Scientist: The target is a bacterial SnoaL-like domain-containing protein.

Target sequence: MVLTPKQMDDKMDQHFAFEGNDDVDGVLATLTDDVDHDIVGWPFGPSRGREGARRFYETMFVDLADSTVRCVKRLYGPNFMVDESIWSGKAPGRPFGLEGRNRPLEFRLLHVLEFAESGDIKRENVWIDLAAIMQQLPQD

Starting minibinder: SEEEEEEEEISEALSRKYGKDISIKLVARTKEGDPLYYAKIDGNGFSIALTKEEYDSLTVEERLELVYERAEKKFKRAEARR

Structure prediction before any mutation:
């Protein structure tokens, strides 16, 4: 079955809503059991399965707070979506290993998502503007 | 669904009322069981949970107005950070 753009949007919006509510179990429920989860630049590298993804979200919900995600553009193909967005908020922890000291933070990110026929996300690939993060979070 | 269609109609009405591109949908429930909405205001997405009491005591229109109110407050704070 080929998903419509609306079906992919609904799943992605649900995924973002759980993230915005710091709900790890909710986020994982939008993923397949065998999800390929690849946040480029994350020190532990890509993972397979919900438990690998859990580690990422548990870390990020400690490291980042007060999130707002502004969608710049979505592009769609057969069971895949590219979402270009801007994240803004604060960094109370150590996002990507960088001491945040509760400083304001804004960076661009790109999601490349592949969807299973069920509508759940089977691959989540994320590219972030790490250079912008480093510029905003100078390490003394 | 019929509720989703009603939410779309109300979102369109809110967009006309406030002069913004507004989309508000009930997308999930929190682990406490509270309704979780995703509100988009001019492309900016906000997670807004209502309590069960708020949800049960309000019409669909009243729920979306309350969600918009809370999302707009977050939006103003985000703009102030810039």
């Amino acid at each position: 079955m080929v998903l419509t753009p609306k079906q992919m949007d609904d799943k992605m919006d649900q995924h973002f809503a759980f993230e915005g509510n710091d709900d790890v179990d909710g986020v994982l429920a939008t993923l397949t059991d065998d999800v390929d989860h690849d946040i480029v630049g994350w020190p532990f590298g890509p993972s397979r399965g919900r438990e690998g993804a859990r580690r990422f979200y548990e870390t990020m919900f400690v490291d980042l707070a007060d999130s707002t995600v502004r969608c710049v553009k979505r592009l769609y193909g057969p069971n895949f979506m590219v979402d270009e967005s801007i994240w803004s908020g604060k960094a109370p922890g150590r996002p990507f290993g960088l001491e945040g000291r509760n400083r304001p933070l804004e960076f661009r990110l790109l999601h490349v998502l592949e969807f299973a026929e069920s509508g759940d996300i089977k691959r989540e690939n994320v590219w972030i503007d790490l250079a912008a993060i480093m510029q905003q979070l100078p390490q003394d | 669904s019929e509720e989703e269609e009603e939410e779309e109609e109300i979102s369109e009405a809110l967009s006309r009322k406030y002069g913004k591109d507004i989309s508000i949908k009930l997308v999930a429930r929190t682990k406490e069981g509270d309704p979780l909405y995703y509100a988009k205001i001019d492309g900016n997405g906000f997670s807004i949970a209502l309590t069960k009491e708020e949800y049960d005591s309000l019409t669909v229109e009243e729920r979306l107005e309350l969600v918009y109110e809370r999302a707009e407050k977050k939006f103003k704070r985000a703009e102030a950070r810039r």

Every structure and binding outcome here comes from computation rather than experiment.

The first mutant changes the binder's Arg29 to Tyr, Leu36 to Tyr and Tyr38 to Gly. What do the original residues touch?

Colleague: Arg29 grazes the target's Phe18, Leu36 rests on its Ala17, Phe18 and Asn21, and Tyr38 covers its Asp13, Phe16 and Ala17. The mutant is predicted to be severely damaging, with no reliable pose. Removing one ring and crowding in another nearby may spoil the fit against the target's helix.

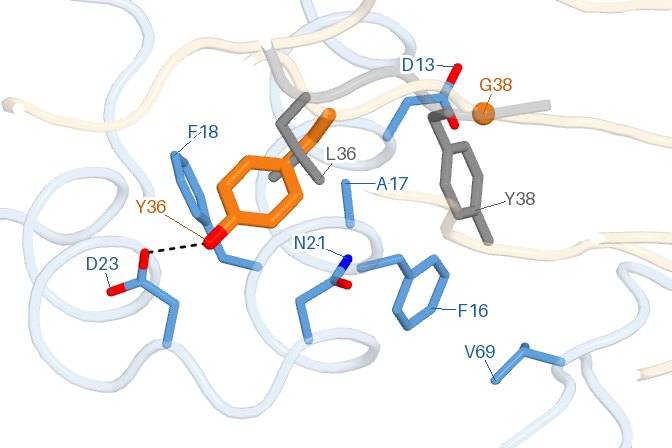
Binder Leu36 to Tyr and Tyr38 to Gly near target Phe16, Ala17 and Phe18, with old side chains gray, new ones orange and target residues blue. These views use one predicted model apiece and draw its polar contacts as dashes; the description keeps to bonds found in a majority of the models.

Scientist: What about Asp42 to Ile, Ser47 to Arg and Ala78 to Gly?

Colleague: Asp42 and Ala78 brush the target's Arg70 and Thr68, respectively. Ser47 lies against target Ala17 and Gly20, hydrogen bonding to the Ala17 backbone. Binding is predicted to be greatly impaired, and no convincing complex emerges. Arginine may be too long for that close approach.

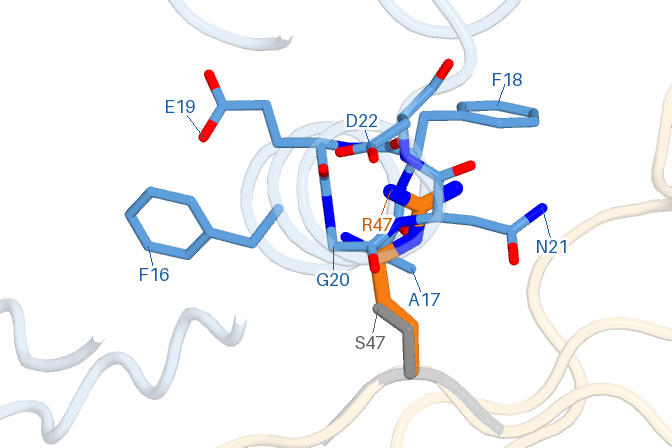
Binder Ser47 to Arg, overlaid on the earlier pose, near target Ala17 and Gly20.

Scientist: And Lys25 to Asn, Tyr38 to Phe and Ser47 to Lys?

Colleague: Lys25 forms a salt bridge with target Asp10, while Tyr38 and Ser47 flank target Ala17. This combination is predicted to destabilize the complex badly, leaving its pose uncertain. A long residue at 47 is again suspect, but so is the lost positive charge at 25.

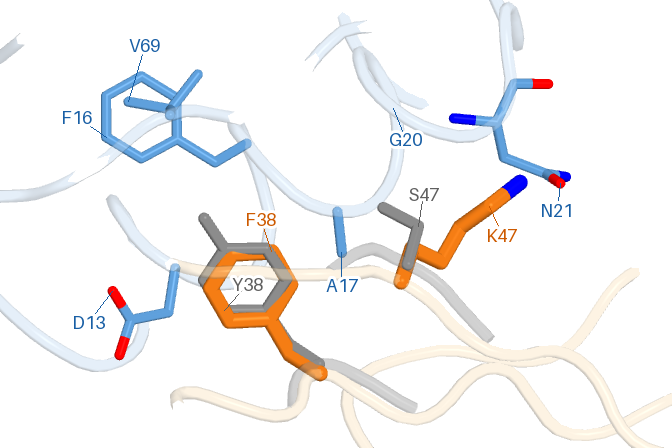
Binder Ser47 to Lys and Tyr38 to Phe, overlaid on the earlier pose, near target Phe16, Ala17 and Gly20.

Scientist: Suppose we take Glu4 to His, Lys31 to Asn and Arg77 to Ile.

Colleague: Glu4 pairs with target Lys6 but sits near the like-charged Asp10. Lys31 skims target Asp23, and Arg77 has no lasting partner. These are predicted to be tolerated, without a gain, so the start remains the working design. His4 and Ile77 make no steady contact, Asn31 grazes target Asp23 and Asp25, and Lys25 adds a bridge to target Asp13. Losing both attraction and repulsion at position 4 may even out.

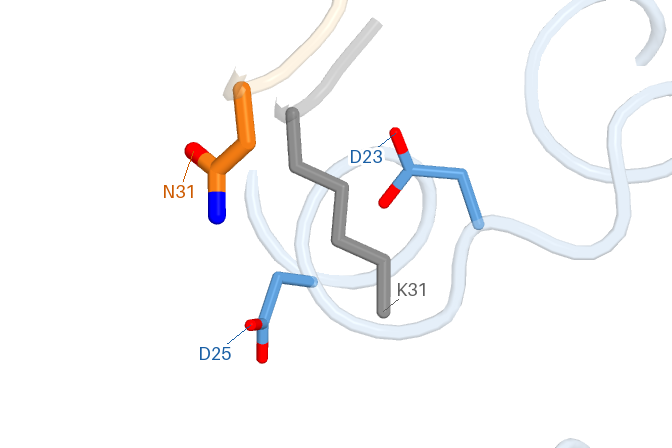
Binder Lys31 to Asn beside target Asp23 and Asp25.

Scientist: How about Arg29 to Glu, Lys40 to Gln and Asn44 to Asp?

Colleague: Arg29 is marginal, Lys40 bridges to target Asp13 near the like-charged Arg74, and Asn44 leans on target Thr68 and Arg70. Predicted binding is essentially unchanged. Gln40 makes only glancing contacts, but Asp44 pairs with target Arg70 and Lys25 picks up target Asp13, perhaps compensating.

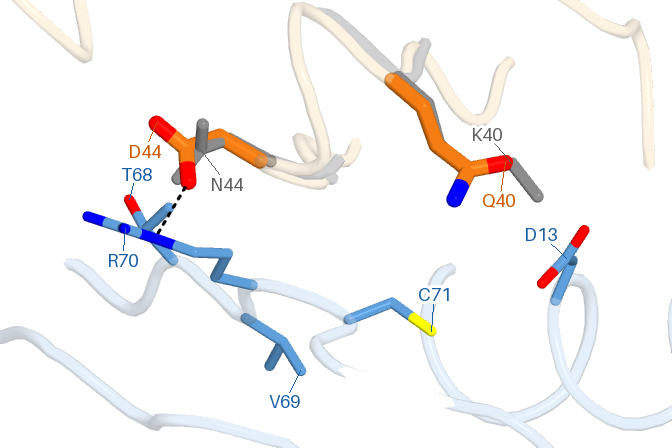
Binder Asn44 to Asp and Lys40 to Gln near target Asp13, Thr68 and Arg70.

Scientist: What happens with Leu26 to Glu, Gly45 to Thr and Ser47 to Asn?

Colleague: Leu26 has no regular target contact, Gly45 hydrogen bonds backbone to backbone with target Val69, and Ser47 meets target Ala17 and Gly20. The mutant is predicted to be highly damaging and has no dependable pose. Extra bulk at 45 or 47 could hold the binder's strand away from the target.

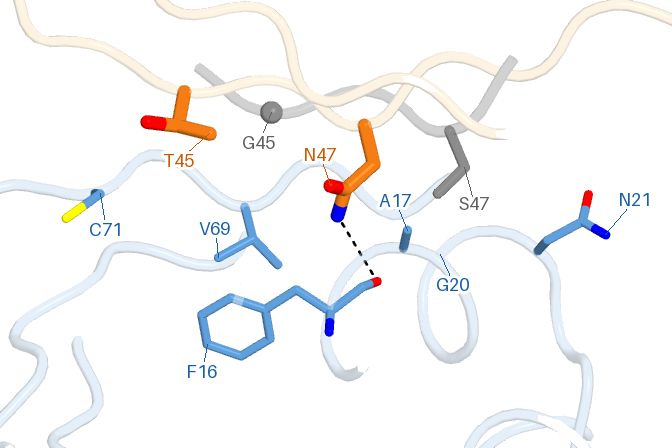
Binder Ser47 to Asn and Gly45 to Thr near target Ala17, Gly20 and Val69.

Scientist: Now consider Arg29 to His, Lys40 to Leu and Arg81 to Ala.

Colleague: Besides Arg29's light touch on target Phe18 and Lys40's bridge to Asp13, this affects Arg81, which lies on target Gly89. All together are predicted to be tolerated. His29 still grazes Phe18, Leu40 loses contact, and Ala81 skims target Lys90. Lys25 again reaches target Asp13, which may make Lys40 dispensable.

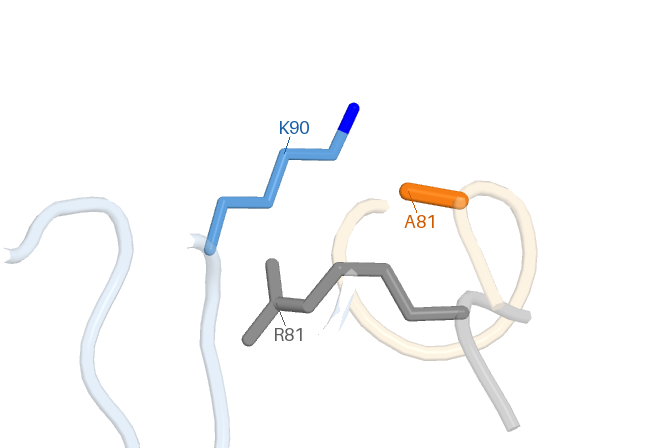
Binder Arg81 to Ala near target Lys90, with the old binder overlaid on the new pose.

Scientist: And Leu36 to Met, Gly43 to Ala and Arg81 to Asn?

Colleague: Leu36 covers target Ala17, Phe18 and Asn21, Gly43 shares a backbone hydrogen bond with target Cys71, and Arg81 meets target Gly89. The predicted effect is neutral, so the starting design stays. Ala43 keeps the bond and Asn81 brushes target Lys90. Met36 retains leucine's partners, plausibly because it is similarly sized and hydrophobic.

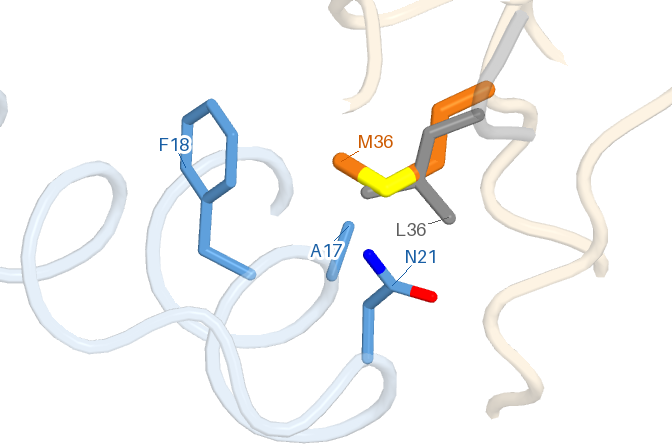
Binder Leu36 to Met against target Ala17, Phe18 and Asn21.

Scientist: What of Tyr38 to Trp, Gly45 to Ala and Val60 to Ile?

Colleague: Tyr38 sits on target Asp13, Phe16 and Ala17, Gly45 bonds to the target's Val69 backbone, and Val60 has no steady partner. The mutant is predicted to improve binding, and all three substitutions enter the working design. Trp38 keeps tyrosine's contacts and reaches Val69, while Ala45 preserves the backbone bond. Lys25 takes over target Asp13 from Lys40, and Gly43 loses its bond to target Cys71. The larger ring probably helps by spanning the target's helix and strand, though its effect isn't isolated.

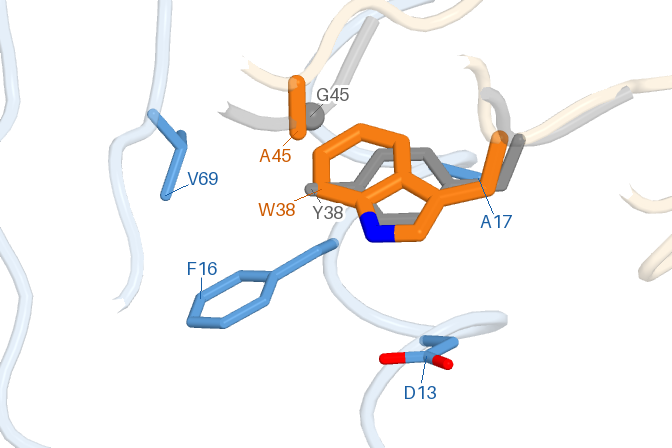
Binder Tyr38 to Trp and Gly45 to Ala near target Asp13, Phe16, Ala17 and Val69.

Scientist: From there, what about Ser47 to Ala, Lys52 to Pro and Ala78 to Tyr?

Colleague: Ser47 hydrogen bonds to target Ala17, Lys52 makes no lasting contact, and Ala78 just reaches target Thr68. This set is predicted to be advantageous and becomes the working design. Ala47 gives up the hydrogen bond but nestles against target Ala17, Gly20 and Asn21, and Tyr78 lies on target Thr68 and Ser88. Asp42 gains a backbone hydrogen bond with target Arg70, and Arg77 meets target Asp66, although Glu32 nears the like-charged target Asp23. Broader packing likely explains the gain.

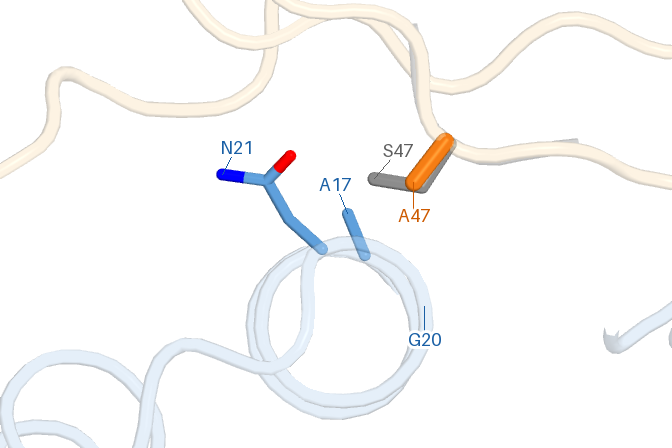
Binder Ser47 to Ala against target Ala17, Gly20 and Asn21.

Scientist: How does it take Asn44 to Lys, Ala45 to Ile and Tyr78 to Phe?

Colleague: Asn44 touches target Thr68, Ala45 bonds to target Val69, and Tyr78 covers Thr68 and Ser88. The complex is predicted to be strongly destabilized. Phe78 still packs, adding target Gly89, and Ile45 keeps the backbone bond, but Lys44 makes little contact. Trp38 loses Val69, and the new Asp42 and Arg77 contacts disappear. Branched isoleucine may displace its neighbors.

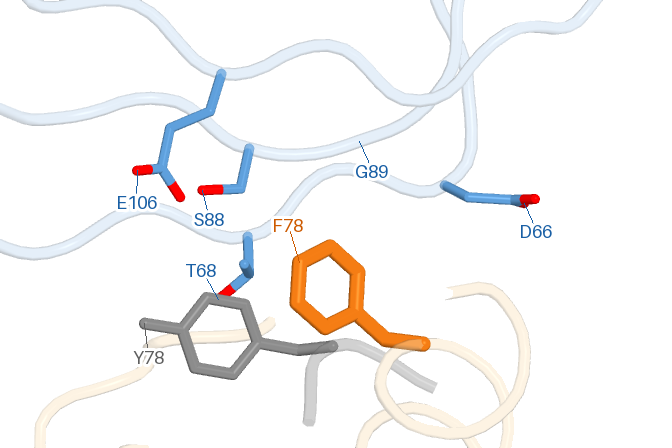
Binder Tyr78 to Phe near target Thr68, Ser88 and Gly89.

Scientist: And Phe46 to Tyr, Ala47 to Gly and Arg81 to Met?

Colleague: Phe46 rests on target Thr68, and Ala47 on the target's helix. Arg81 by now bridges to target Asp66, hydrogen bonds to Asp66 and Ser88, and lies on Gly89. The mutant is predicted to impair binding. Tyr46 adds a hydrogen bond to Thr68, but Tyr78 loses that residue, Gly47 hardly reaches the helix, and Met81 shifts to target Lys90 and Pro104. Losing alanine's methyl and arginine's polar network probably outweighs the new bond.

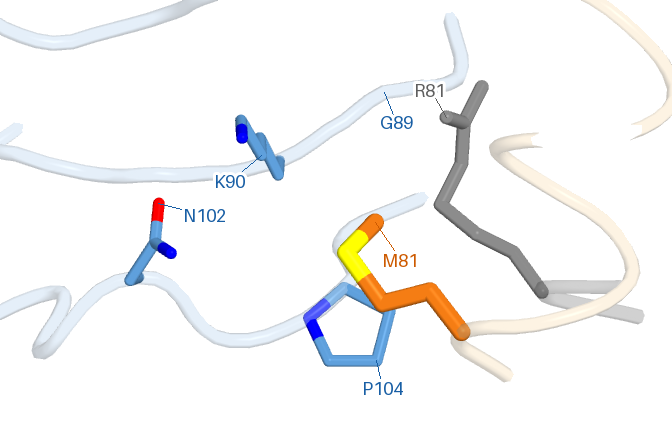
Binder Arg81 to Met near target Gly89, Lys90 and Pro104, with the old binder overlaid on the new pose.

Scientist: What about Lys31 to Asn, Leu36 to Tyr and Ala45 to Ser?

Colleague: Lys31 now pairs with target Asp25, Leu36 covers target Ala17, Phe18 and Asn21, and Ala45 bonds to target Val69. They are predicted to be very damaging. Ser45 keeps its bond, but Asn31 loses contact, and Tyr36 leaves Ala17 and hydrogen bonds to target Asp23. Asn31 was tolerated before that salt bridge existed, so either the lost bridge or tyrosine's bulk could matter.

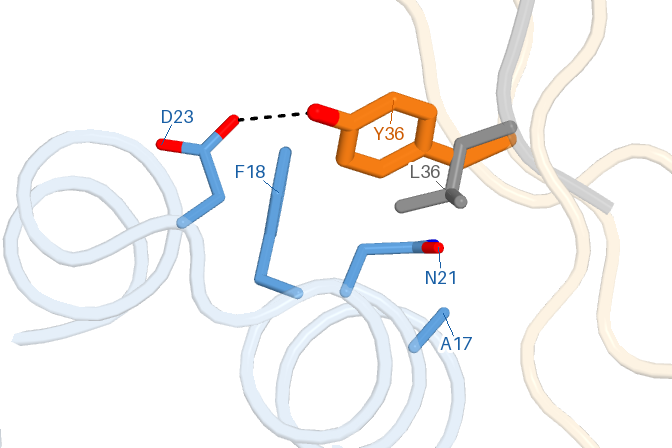
Binder Leu36 to Tyr near target Ala17, Phe18, Asn21 and Asp23.

Scientist: Take Lys25 to His, Ala28 to Val and Asn44 to Asp.

Colleague: Lys25 bridges to target Asp10 and Asp13, Ala28 touches target Phe18, and Asn44 target Thr68. Binding is predicted to be sharply impaired. Asp44 pairs with target Arg70, as it did when tolerated. His25 only hydrogen bonds to Asp13, and Val28 spreads onto target Gln14, which loses its backbone hydrogen bond with Val27. Lost charge at 25 and crowding at 28 seem the likelier causes.

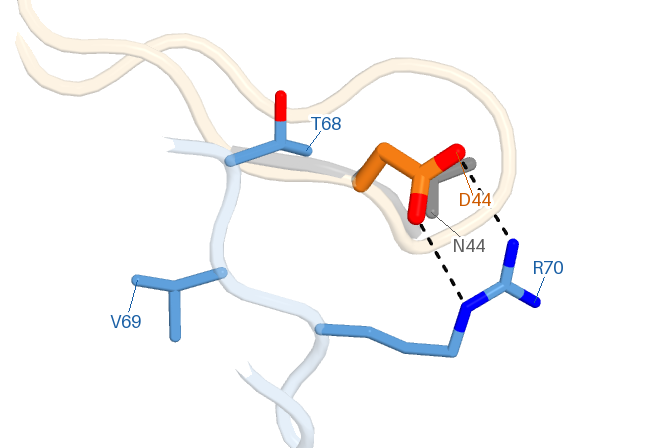
Binder Asn44 to Asp near target Thr68 and Arg70.

Scientist: And Val27 to Lys, Thr30 to Asn and Lys31 to Leu?

Colleague: Val27 packs and hydrogen bonds with target Gln14, Thr30 skims target Phe18, Asn21 and Asp23, and Lys31 pairs with target Asp25. This is predicted to destabilize the complex severely, and no trustworthy pose remains. Sacrificing both valine's compact packing and a salt bridge may be responsible.

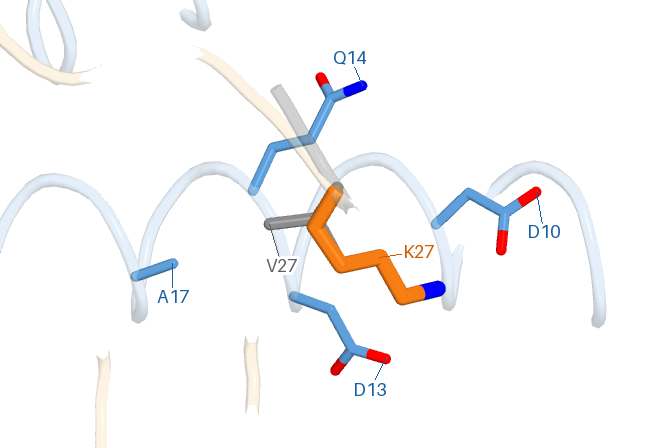
Binder Val27 to Lys, overlaid on the earlier pose, near target Asp10, Asp13 and Gln14.

Scientist: How about Arg29 to Phe, Thr30 to Leu and Arg81 to Lys?

Colleague: Arg29 and Thr30 lightly touch target Phe18, while Arg81 holds target Asp66 and Ser88. The mutant is predicted to be heavily damaging. Leu30 settles on Phe18 and Phe29 loses contact. Lys81 drops arginine's network and sits near the like-charged target Lys90, suggesting that positive charge cannot replace the guanidinium group's hydrogen bonds.

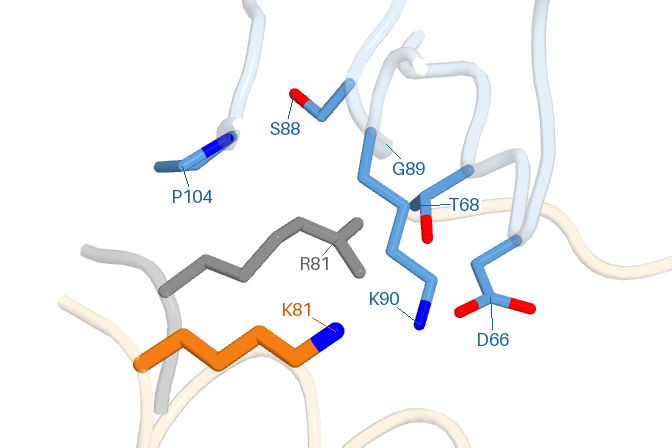
Binder Arg81 to Lys near target Asp66, Ser88 and Lys90.

Scientist: What follows from Lys25 to Glu, Leu36 to Thr and Arg77 to Ala?

Colleague: Lys25 pairs with target Asp10 and Asp13, Leu36 covers the patch around target Phe18, and Arg77 bridges to target Asp66. Together they are predicted to impair binding greatly. Glu25 faces both aspartates, Thr36 reaches only target Ala17, Ala77 touches nothing steadily, and Arg81 loses its Asp66 bridge. Repulsion and thinner packing probably compound each other.

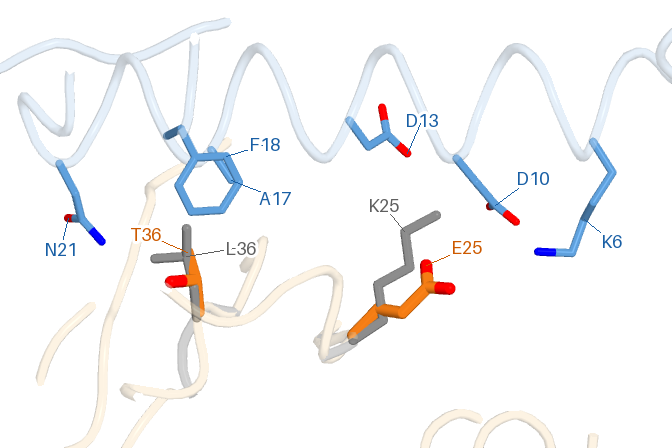
Binder Leu36 to Thr and Lys25 to Glu near target Asp10, Asp13, Ala17 and Phe18.

Scientist: And Leu36 to Phe, Phe46 to Ile and Arg81 to Gly?

Colleague: Leu36 lies on target Ala17, Phe18 and Asn21, Phe46 on Thr68, and Arg81 on Asp66, Ser88 and Gly89. The complex is predicted to be much less stable. Phe36 and Ile46 keep the same partners, but Gly81 has none, and salt bridges to target Lys6 and Asp13 vanish. Arginine's loss is a plausible cause, though it was tolerated before its network formed.

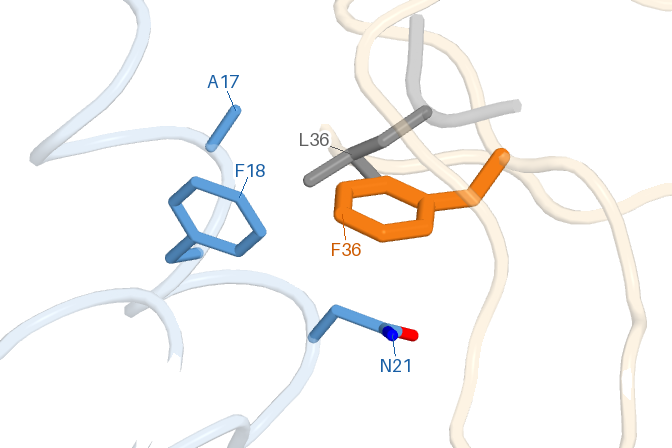
Binder Leu36 to Phe against target Ala17, Phe18 and Asn21.

Scientist: Which design comes out best?

Colleague: The working design, carrying Trp38, Ala45, Ala47, Pro52, Ile60 and Tyr78. It is predicted to bind far better than the start, with a confidently modelled interface.

Final sequence: SEEEEEEEEISEALSRKYGKDISIKLVARTKEGDPLYWAKIDGNAFAIALTPEEYDSLTIEERLELVYERAEKKFKRYEARR

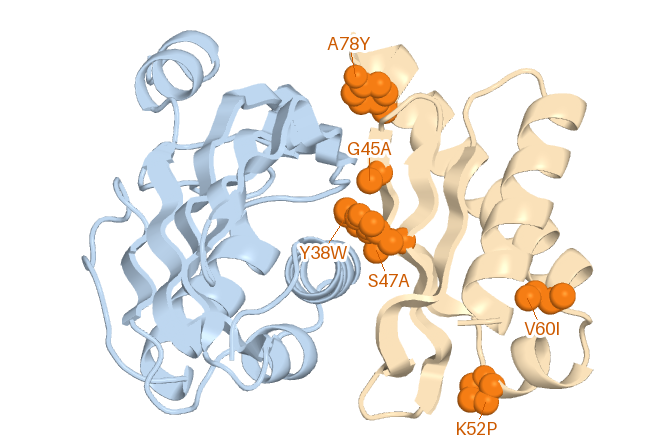
The final complex, with the target pale blue, the binder pale orange and side chains that differ from the start as orange spheres.

Scientist: So what does this target want from a binder?

Colleague: Substitutions came in groups, so individual preferences are inferences. Against the target's helix, the predictions favor compact Val27 and Ala28, a medium hydrophobic residue such as Leu or Met at 36, and Trp38 reaching across to target Val69. They favor alanine at 45, where the backbone pairs with Val69, and at 47, facing target Gly20. Phe46 and Tyr78 supply aromatic packing on target Thr68.

Around that core, they favor positive partners for the target's aspartates: Lys25 for Asp10 and Asp13, Lys31 for Asp25, and Arg77 and Arg81 for Asp66, with Arg81 also bonding to target Ser88. They argue against bulk at 45 or 47, aromatic rings or threonine at 36, removing or reversing the charge at 25, and replacing Arg81 once its network is in place.